Nanobody design against a Nakamurella DUF3558 protein

The target was a DUF3558 domain-containing protein from Nakamurella, possibly just one domain of it.

Target sequence: MITAGAATALPATVGAWAGPSSSTGPGTIYTQGNSTVIVSFLAGSSFNGVAANVSEQQTSTAAGICGSTSVASNLTCYLRTADGVLNLSADAGDTPLPQLVNFADELTSTLGTT

Starting nanobody, numbered sequentially: QVQLQESGGGLVQPGGSLRLSCAASGSIESFFTVGWYRQDPGKGRELVALITNDDGTYYAGSVKGRFTISRDNAKNTVYLEMSSLKPEDTAVYYCNAKRLTPTFLLLTFWGQGTQVTVSS

Here is the predicted structure of the unmutated complex.
């Protein structure tokens, strides 16, 4: 699982993905080419509680699971951390599931695991 | 449901300028991002520009310095100012808006598109 505290200061880049220099609201935006992923830290959340939202196209990652939800075109990953859950959200129209999975694993490697 | 309506497309000569508009049926301040994609027939959509709810911007390298994205919250409208247009900018341009639910699921809305054609 991802190290406690690692998700509180998300990196400016994740592999080839670049964060915009600013964002407001509940998440941090990363872009690569045509793809956009929004990362939110759910402090204290239970992985098993939120992972049930992934209903189809379930794909395991190093720290969690990705797939589609009940919301049309939504792709989501949930990554286990020692202090909560990272939520990665994307739209299938601009971000294919394989690219979201790759981002999830690159983010996990960048933040570190215990 | 949010509806997005693009306008401002048309035929223009190389080197010319156009302004695209994307009018939303609801408040654009509620969107996490609003942006423009473009697409040639038979190809995937290319992200052109996006603006965040705190006025952060991103531009594709192919348009940086020539295109400017902005928004007018009072009119619930996002603009793409295009200058120094080239034939390779010819495409259907789509407005895209993204909102996070309180449970952090992404809701995405697309417009119907507006054609931009750059030719002599």

All structures and binding outcomes here were computed predictions, not measurements.

The starting nanobody served as the initial template. The first mutant was L105S in CDR3, where the leucine lay against the target's Thr69 and Val71. It ranked worse. Ser105 lost both contacts and only grazed the target's Asn53, probably because a small polar side chain could not cover that partly nonpolar loop surface.

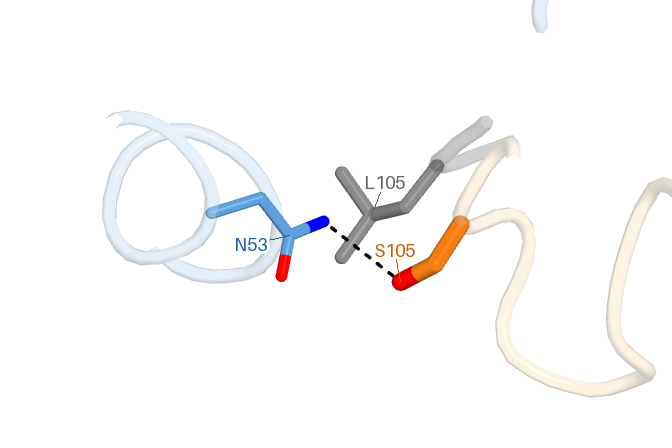
L105S near the target's Asn53, with the old binder laid onto the new pose, the old side chain gray, the new one orange and target residues blue. In every panel, a dashed line is a polar contact in that particular model; the text goes by what most predictions agree on, which may be fewer bonds.

Y58N/K98H combined changes in CDR2 and CDR3. Tyr58 had only brushed the target's Thr31 and Gly33, while Lys98 formed a salt bridge with its Asp94. The predicted effect was strongly negative, and the mutant could not be placed reliably on the target. Histidine is shorter than lysine and mostly uncharged, so loss of the salt bridge was a plausible cause, though the changes were not tested separately.

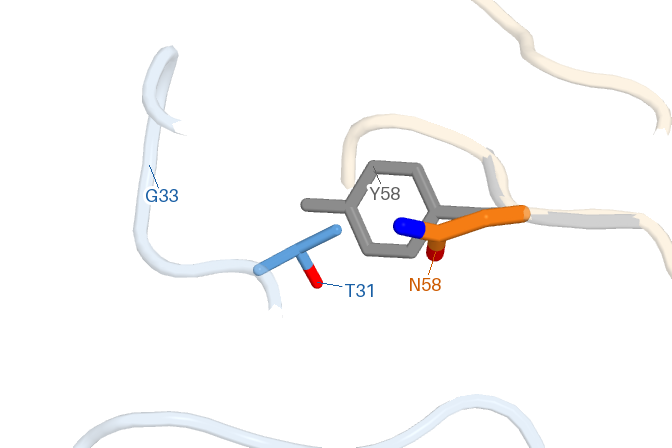
Y58N laid onto the earlier design's pose, beside the target's Thr31 and Gly33.

F32P replaced a CDR1 phenylalanine that rested on the target's Pro26, Gly27, Ile29 and Ile38. This mutant ranked about level with the template and was not kept. Pro32 retained all those partners except Gly27, suggesting that the patch accepted a compact nonpolar residue and did not need an aromatic ring.

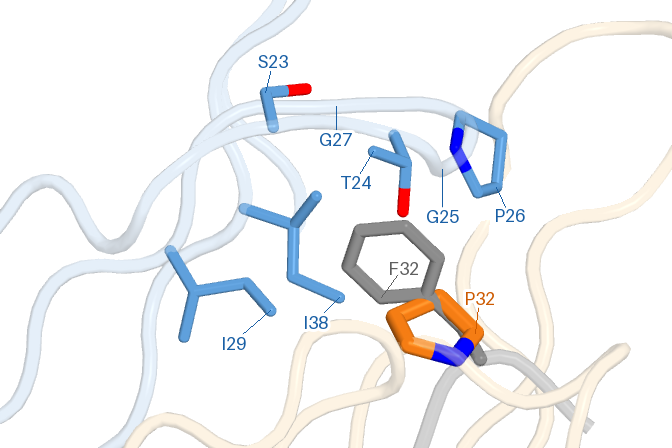
F32P with the target's Ser23 to Gly27, Ile29 and Ile38.

L106R changed a CDR3 leucine seated against the target's strand residues Ile38, Ser89, Ala90 and Asp91. The mutant was far inferior by the score, and no dependable binding mode emerged. Although Asp91 offered an opposite charge, arginine was probably too long and polar for the space beside Ile38 and Ala90.

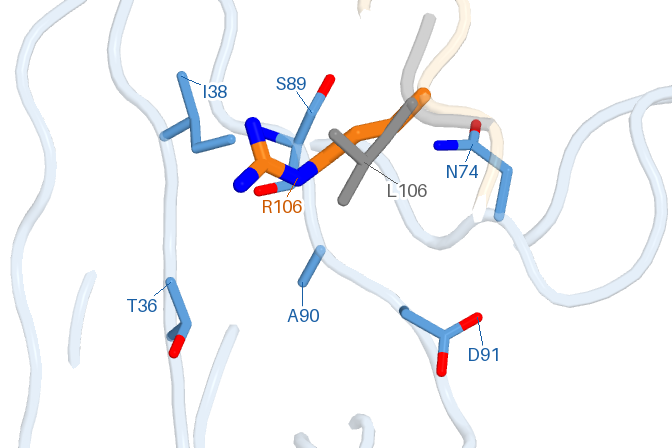
L106R laid onto the earlier design's pose, among the target's Ile38, Ser89, Ala90 and Asp91.

L107V shortened the next CDR3 residue, which made only glancing contact with the target's Val71. The predicted effect was neutral, and the template stayed. Val107 was just as peripheral, which likely explained the indifference. Nearby, a backbone hydrogen bond to the target's Ser89 passed from the binder's Phe104 to Leu106.

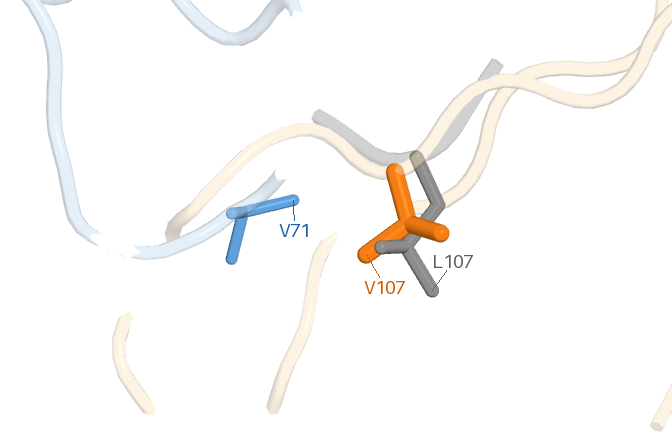
L107V beside the target's Val71.

F32I returned to the phenylalanine lying over the target's Pro26, Gly27, Ile29 and Ile38. This mutant was predicted to bind much more tightly and became the template. Ile32 kept Gly27, Ile29 and Ile38 but left Pro26, and the binder's Asp54 stopped resting on the target's Ser22. The contacts alone did not explain so large a gain. The branched aliphatic side chain may have fitted the target's isoleucines more closely than either a flat ring or proline.

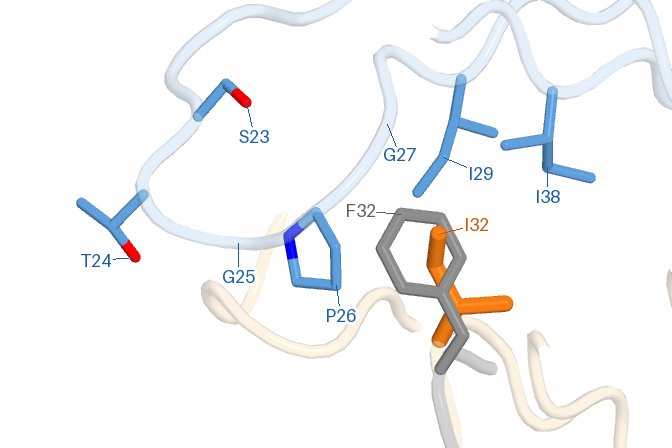
F32I with the target's Pro26, Gly27, Ile29 and Ile38.

L106D altered the leucine that, in this template, contacted the target's Ile38, Ser89 and Ala90 and bonded to Ser89 through its backbone. It ranked far worse. The binder shifted, with Asp106 hydrogen bonding to the target's Thr76 and Ser89 and, through its backbone, to Asn74 and Tyr78. Ile32 left the target's Ile38, and framework Tyr37 lost its hydrogen bond to the target's Asp94. The new polar contacts apparently could not replace leucine's nonpolar fit.

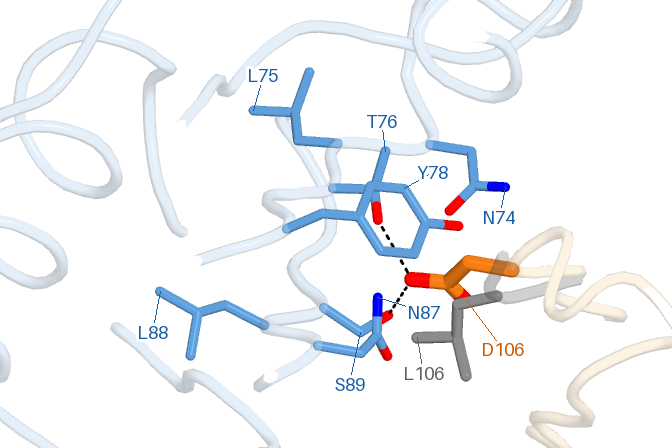
L106D, with the old binder laid onto the new pose, near the target's Asn74, Thr76, Tyr78 and Ser89.

I32L/L106W changed the isoleucine on the target's Gly27, Ile29 and Ile38 together with the leucine on its Ile38, Ser89 and Ala90. Predicted binding was much weaker. In a displaced pose, Leu32 rested only on Pro26, while Trp106 lay on Ile38, Asn87 and Ser89 and hydrogen bonded to Asn74 and Asn87. Lys98 lost its salt bridge, and framework Leu47 left the target's Asn34. Tryptophan's bulk may have forced the move, but the pairing left each change's share unknown.

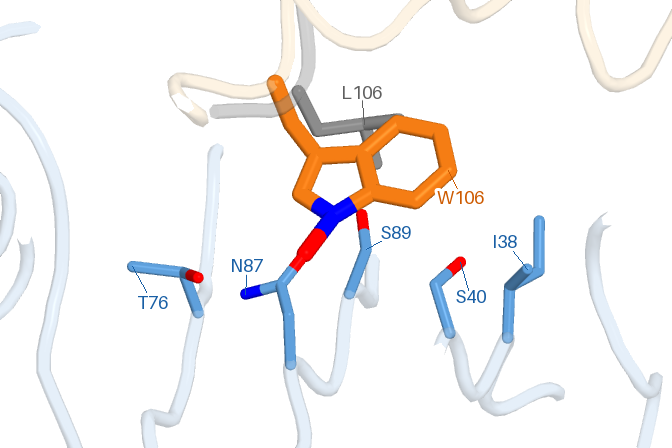
L106W, with the old binder laid onto the new pose, near the target's Ile38, Asn87 and Ser89.

L106F alone put an aromatic ring in place of the same leucine on the target's Ile38, Ser89 and Ala90. By the score, it was far inferior. The pose moved, leaving Phe106 on Ser40, Asn87 and Ser89, with a backbone hydrogen bond to Asn74. The binder's Ile32 and Thr33 lost the target's Ile38 and Ile29, respectively. Since charged and aromatic replacements had all fared badly, the site seemed to require leucine's size and shape as well as its hydrophobicity.

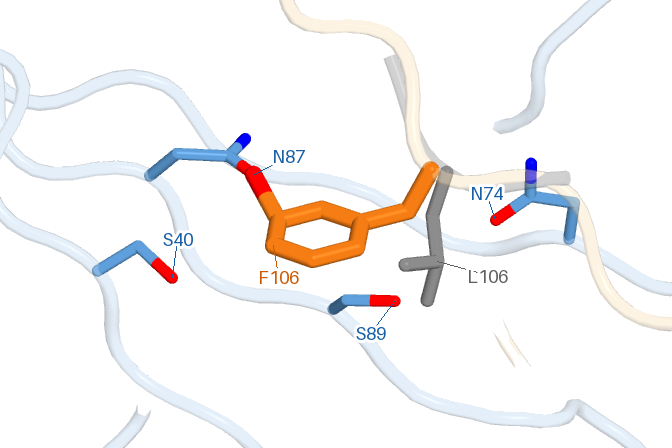
L106F, with the old binder laid onto the new pose, near the target's Ser40, Asn74, Asn87 and Ser89.

D54G/Y58H made two changes in CDR2. In the template, Asp54 hydrogen bonded to the backbone of the target's Ser23 and Thr24, and Tyr58 to that of Gly19. The predicted effect was positive, and both changes were carried forward. His58 lay against the target's Thr31 and hydrogen bonded to it. Gly54 merely skimmed Ser22 to Thr24, but the binder's Thr52 and Asn53 gained hydrogen bonds to the backbone of Ser22 and Thr24, respectively. Removing aspartate may have let the loops settle together, or histidine may have supplied the gain; neither change was tested alone.

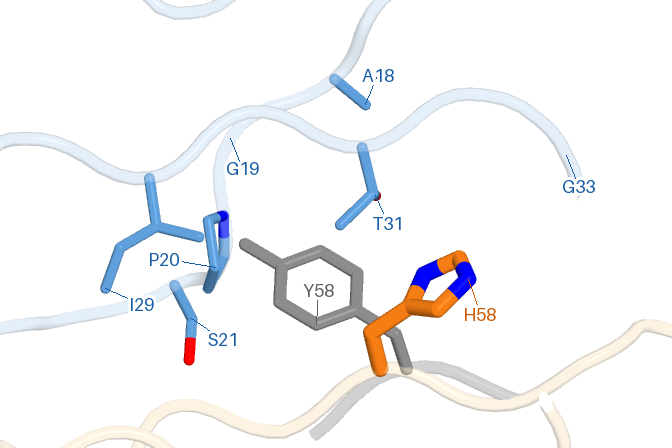
Y58H with the target's Gly19, Ile29, Thr31 and Gly33.

T108S removed a methyl group from a CDR3 threonine that touched and hydrogen bonded to the target's Asp91. The mutant ranked better and took over as the template. Ser108 preserved both interactions, and framework Trp110 gained a hydrogen bond to the same aspartate. The smaller side chain probably made room for that additional donor.

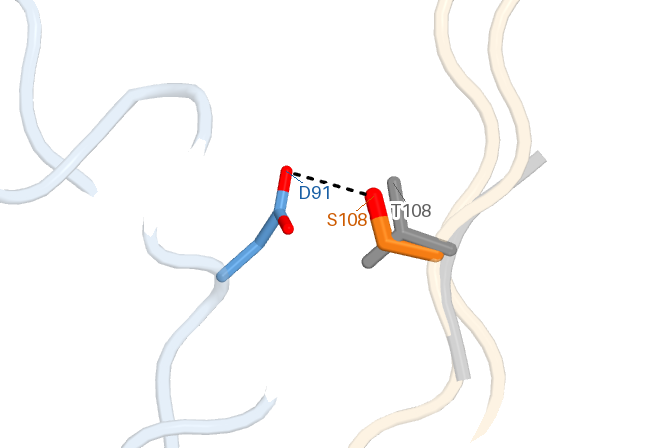
T108S beside the target's Asp91.

F104Y/L105F enlarged adjacent CDR3 residues. Phe104 sat on the target's Pro26, Ser40 and Leu42, with a backbone hydrogen bond to Asn87, and Leu105 sat on its Val71 and Thr76. The mutant was comparable by the score and was not adopted. Tyr104 covered the same surface, its backbone now bonding to Ser89 in place of Leu106's, while Phe105 reached the target's Asn53, Thr69 and Val71. Both sites appeared to have room for a larger, mostly nonpolar side chain.

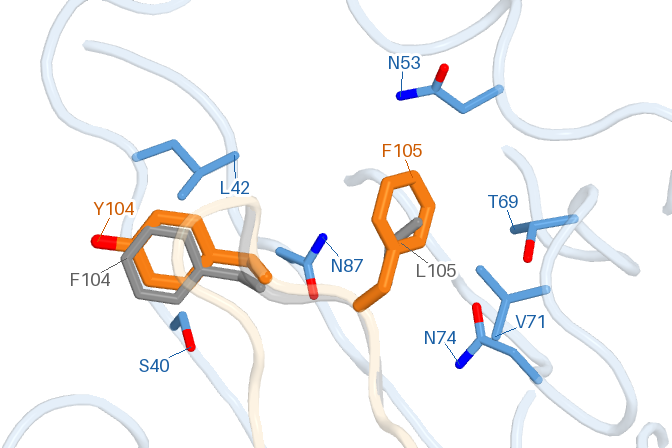
F104Y/L105F with the target's Ser40, Leu42, Asn53, Thr69, Val71 and Asn87.

G54N added a side chain where glycine only skimmed the target's Ser22, Ser23 and Thr24. Predicted binding was essentially unchanged, so glycine stayed. Asn54 leaned on Ser23 and hydrogen bonded to Thr24. On a polar loop, such a bond may do little more than replace one with water.

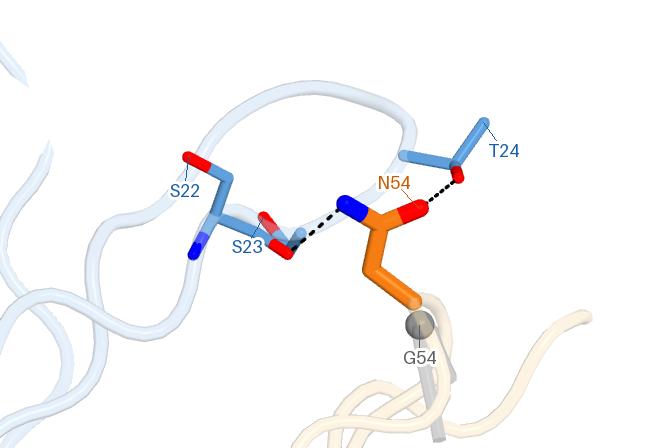
G54N beside the target's Ser22, Ser23 and Thr24.

G54T placed a branched polar residue at the same lightly engaged position by the target's Ser22 to Thr24. It ranked about the same and was set aside. Thr54 met Ser23 and Thr24, but the binder's Thr52 lost its hydrogen bond to Ser22, and its Asn53 no longer lay against Thr24. Gains and losses may have cancelled; in any case, glycine was not essential here.

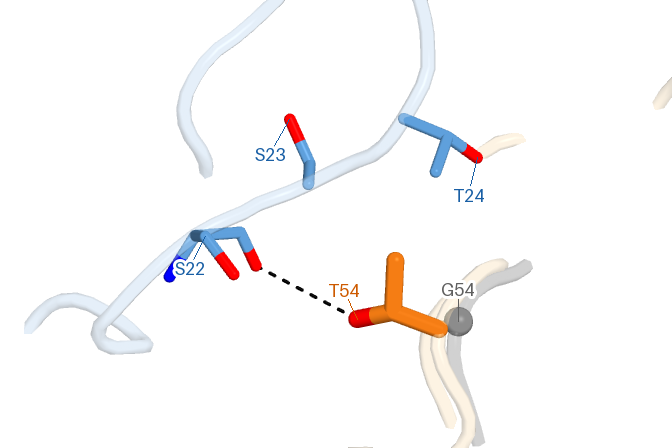
G54T beside the target's Ser22, Ser23 and Thr24.

N53P replaced the binder's CDR2 asparagine, which lay along the target's Ser23 and Thr24 and hydrogen bonded to the Thr24 backbone. The predicted effect was negligible, leaving the template in place. Pro53 only brushed Ser22 to Thr24 and Ile29. The target's Pro26 lost Phe104 but gained the binder's Ile32 and Leu100. Either this compensated, or the asparagine's contacts had contributed little.

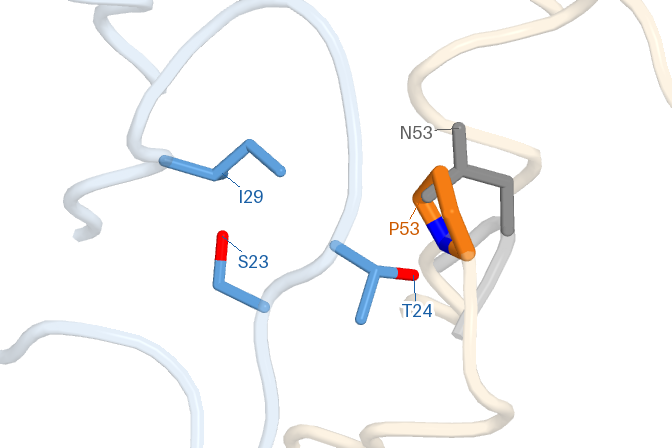
N53P near the target's Ser23, Thr24 and Ile29.

G56M/L107E changed a CDR2 glycine at the fringe of the target's Ser22 and the CDR3 leucine at the fringe of its Val71. The mutant ranked level with the template, and neither change was kept. Met56 settled against Ser22, Glu107 remained marginal, and the binder's Leu105 picked up the target's Thr69. With valine and glutamate both tolerated, position 107 probably faced mostly solvent.

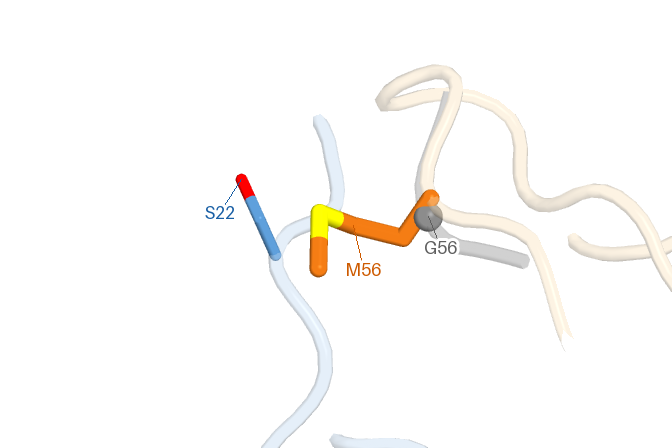
G56M beside the target's Ser22.

I32D introduced a charge where isoleucine contacted the target's Gly27, Ile29 and Ile38. The mutant was predicted to bind more weakly. Asp32 made only faint contact with Ile29 and Ile38. In CDR3, Phe104 lost the target's Pro26 and Asn87, and Leu105 lost its Val71, although Leu106 gained its Asp91. A carboxylate was probably too costly to bury against this nonpolar patch.

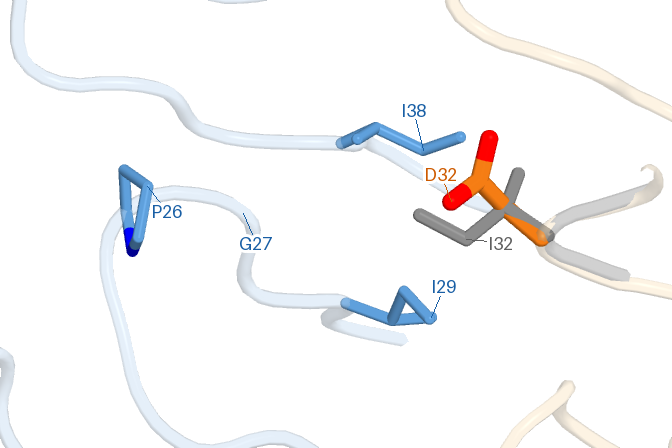
I32D with the target's Pro26, Gly27, Ile29 and Ile38.

The best design overall was F32I/D54G/Y58H/T108S, which ranked far better than the starting nanobody and had a confidently predicted interface.

Final sequence: QVQLQESGGGLVQPGGSLRLSCAASGSIESFITVGWYRQDPGKGRELVALITNGDGTHYAGSVKGRFTISRDNAKNTVYLEMSSLKPEDTAVYYCNAKRLTPTFLLLSFWGQGTQVTVSS

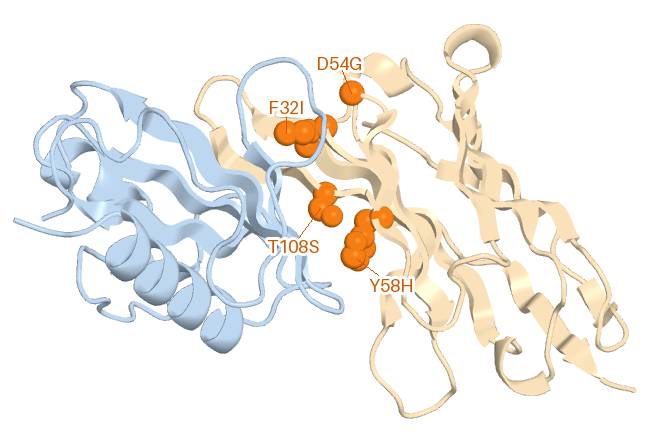
The whole final complex, with the target pale blue, the binder pale orange and side chains that differ from the start as orange spheres.

The predictions favored well-fitted aliphatic side chains around the target's Ile29 and Ile38. Isoleucine was the best residue tried at binder position 32, and Leu106, against the target's Ile38, Ser89 and Ala90, tolerated none of its replacements. Beside it, the models favored keeping an aromatic residue at 104, over the target's Pro26, Ser40 and Leu42, and a sizeable nonpolar residue at 105, over its Val71.

The target's aspartates were met by hydrogen bond donors and a positive charge. Ser108 was preferred to threonine and shared Asp91 with Trp110, while Tyr37 and Lys98 held Asp94, although Lys98 was never changed alone. Framework Leu47 lay against the target's Asn34. In CDR2, Gly54 and His58 helped as a pair, but further changes at 53, 54 and 56 made little difference, as did those at 107 in CDR3. The predictions argued against charged or aromatic residues at 106, aspartate at 32 and serine at 105, and suggested caution about giving up the Lys98 salt bridge.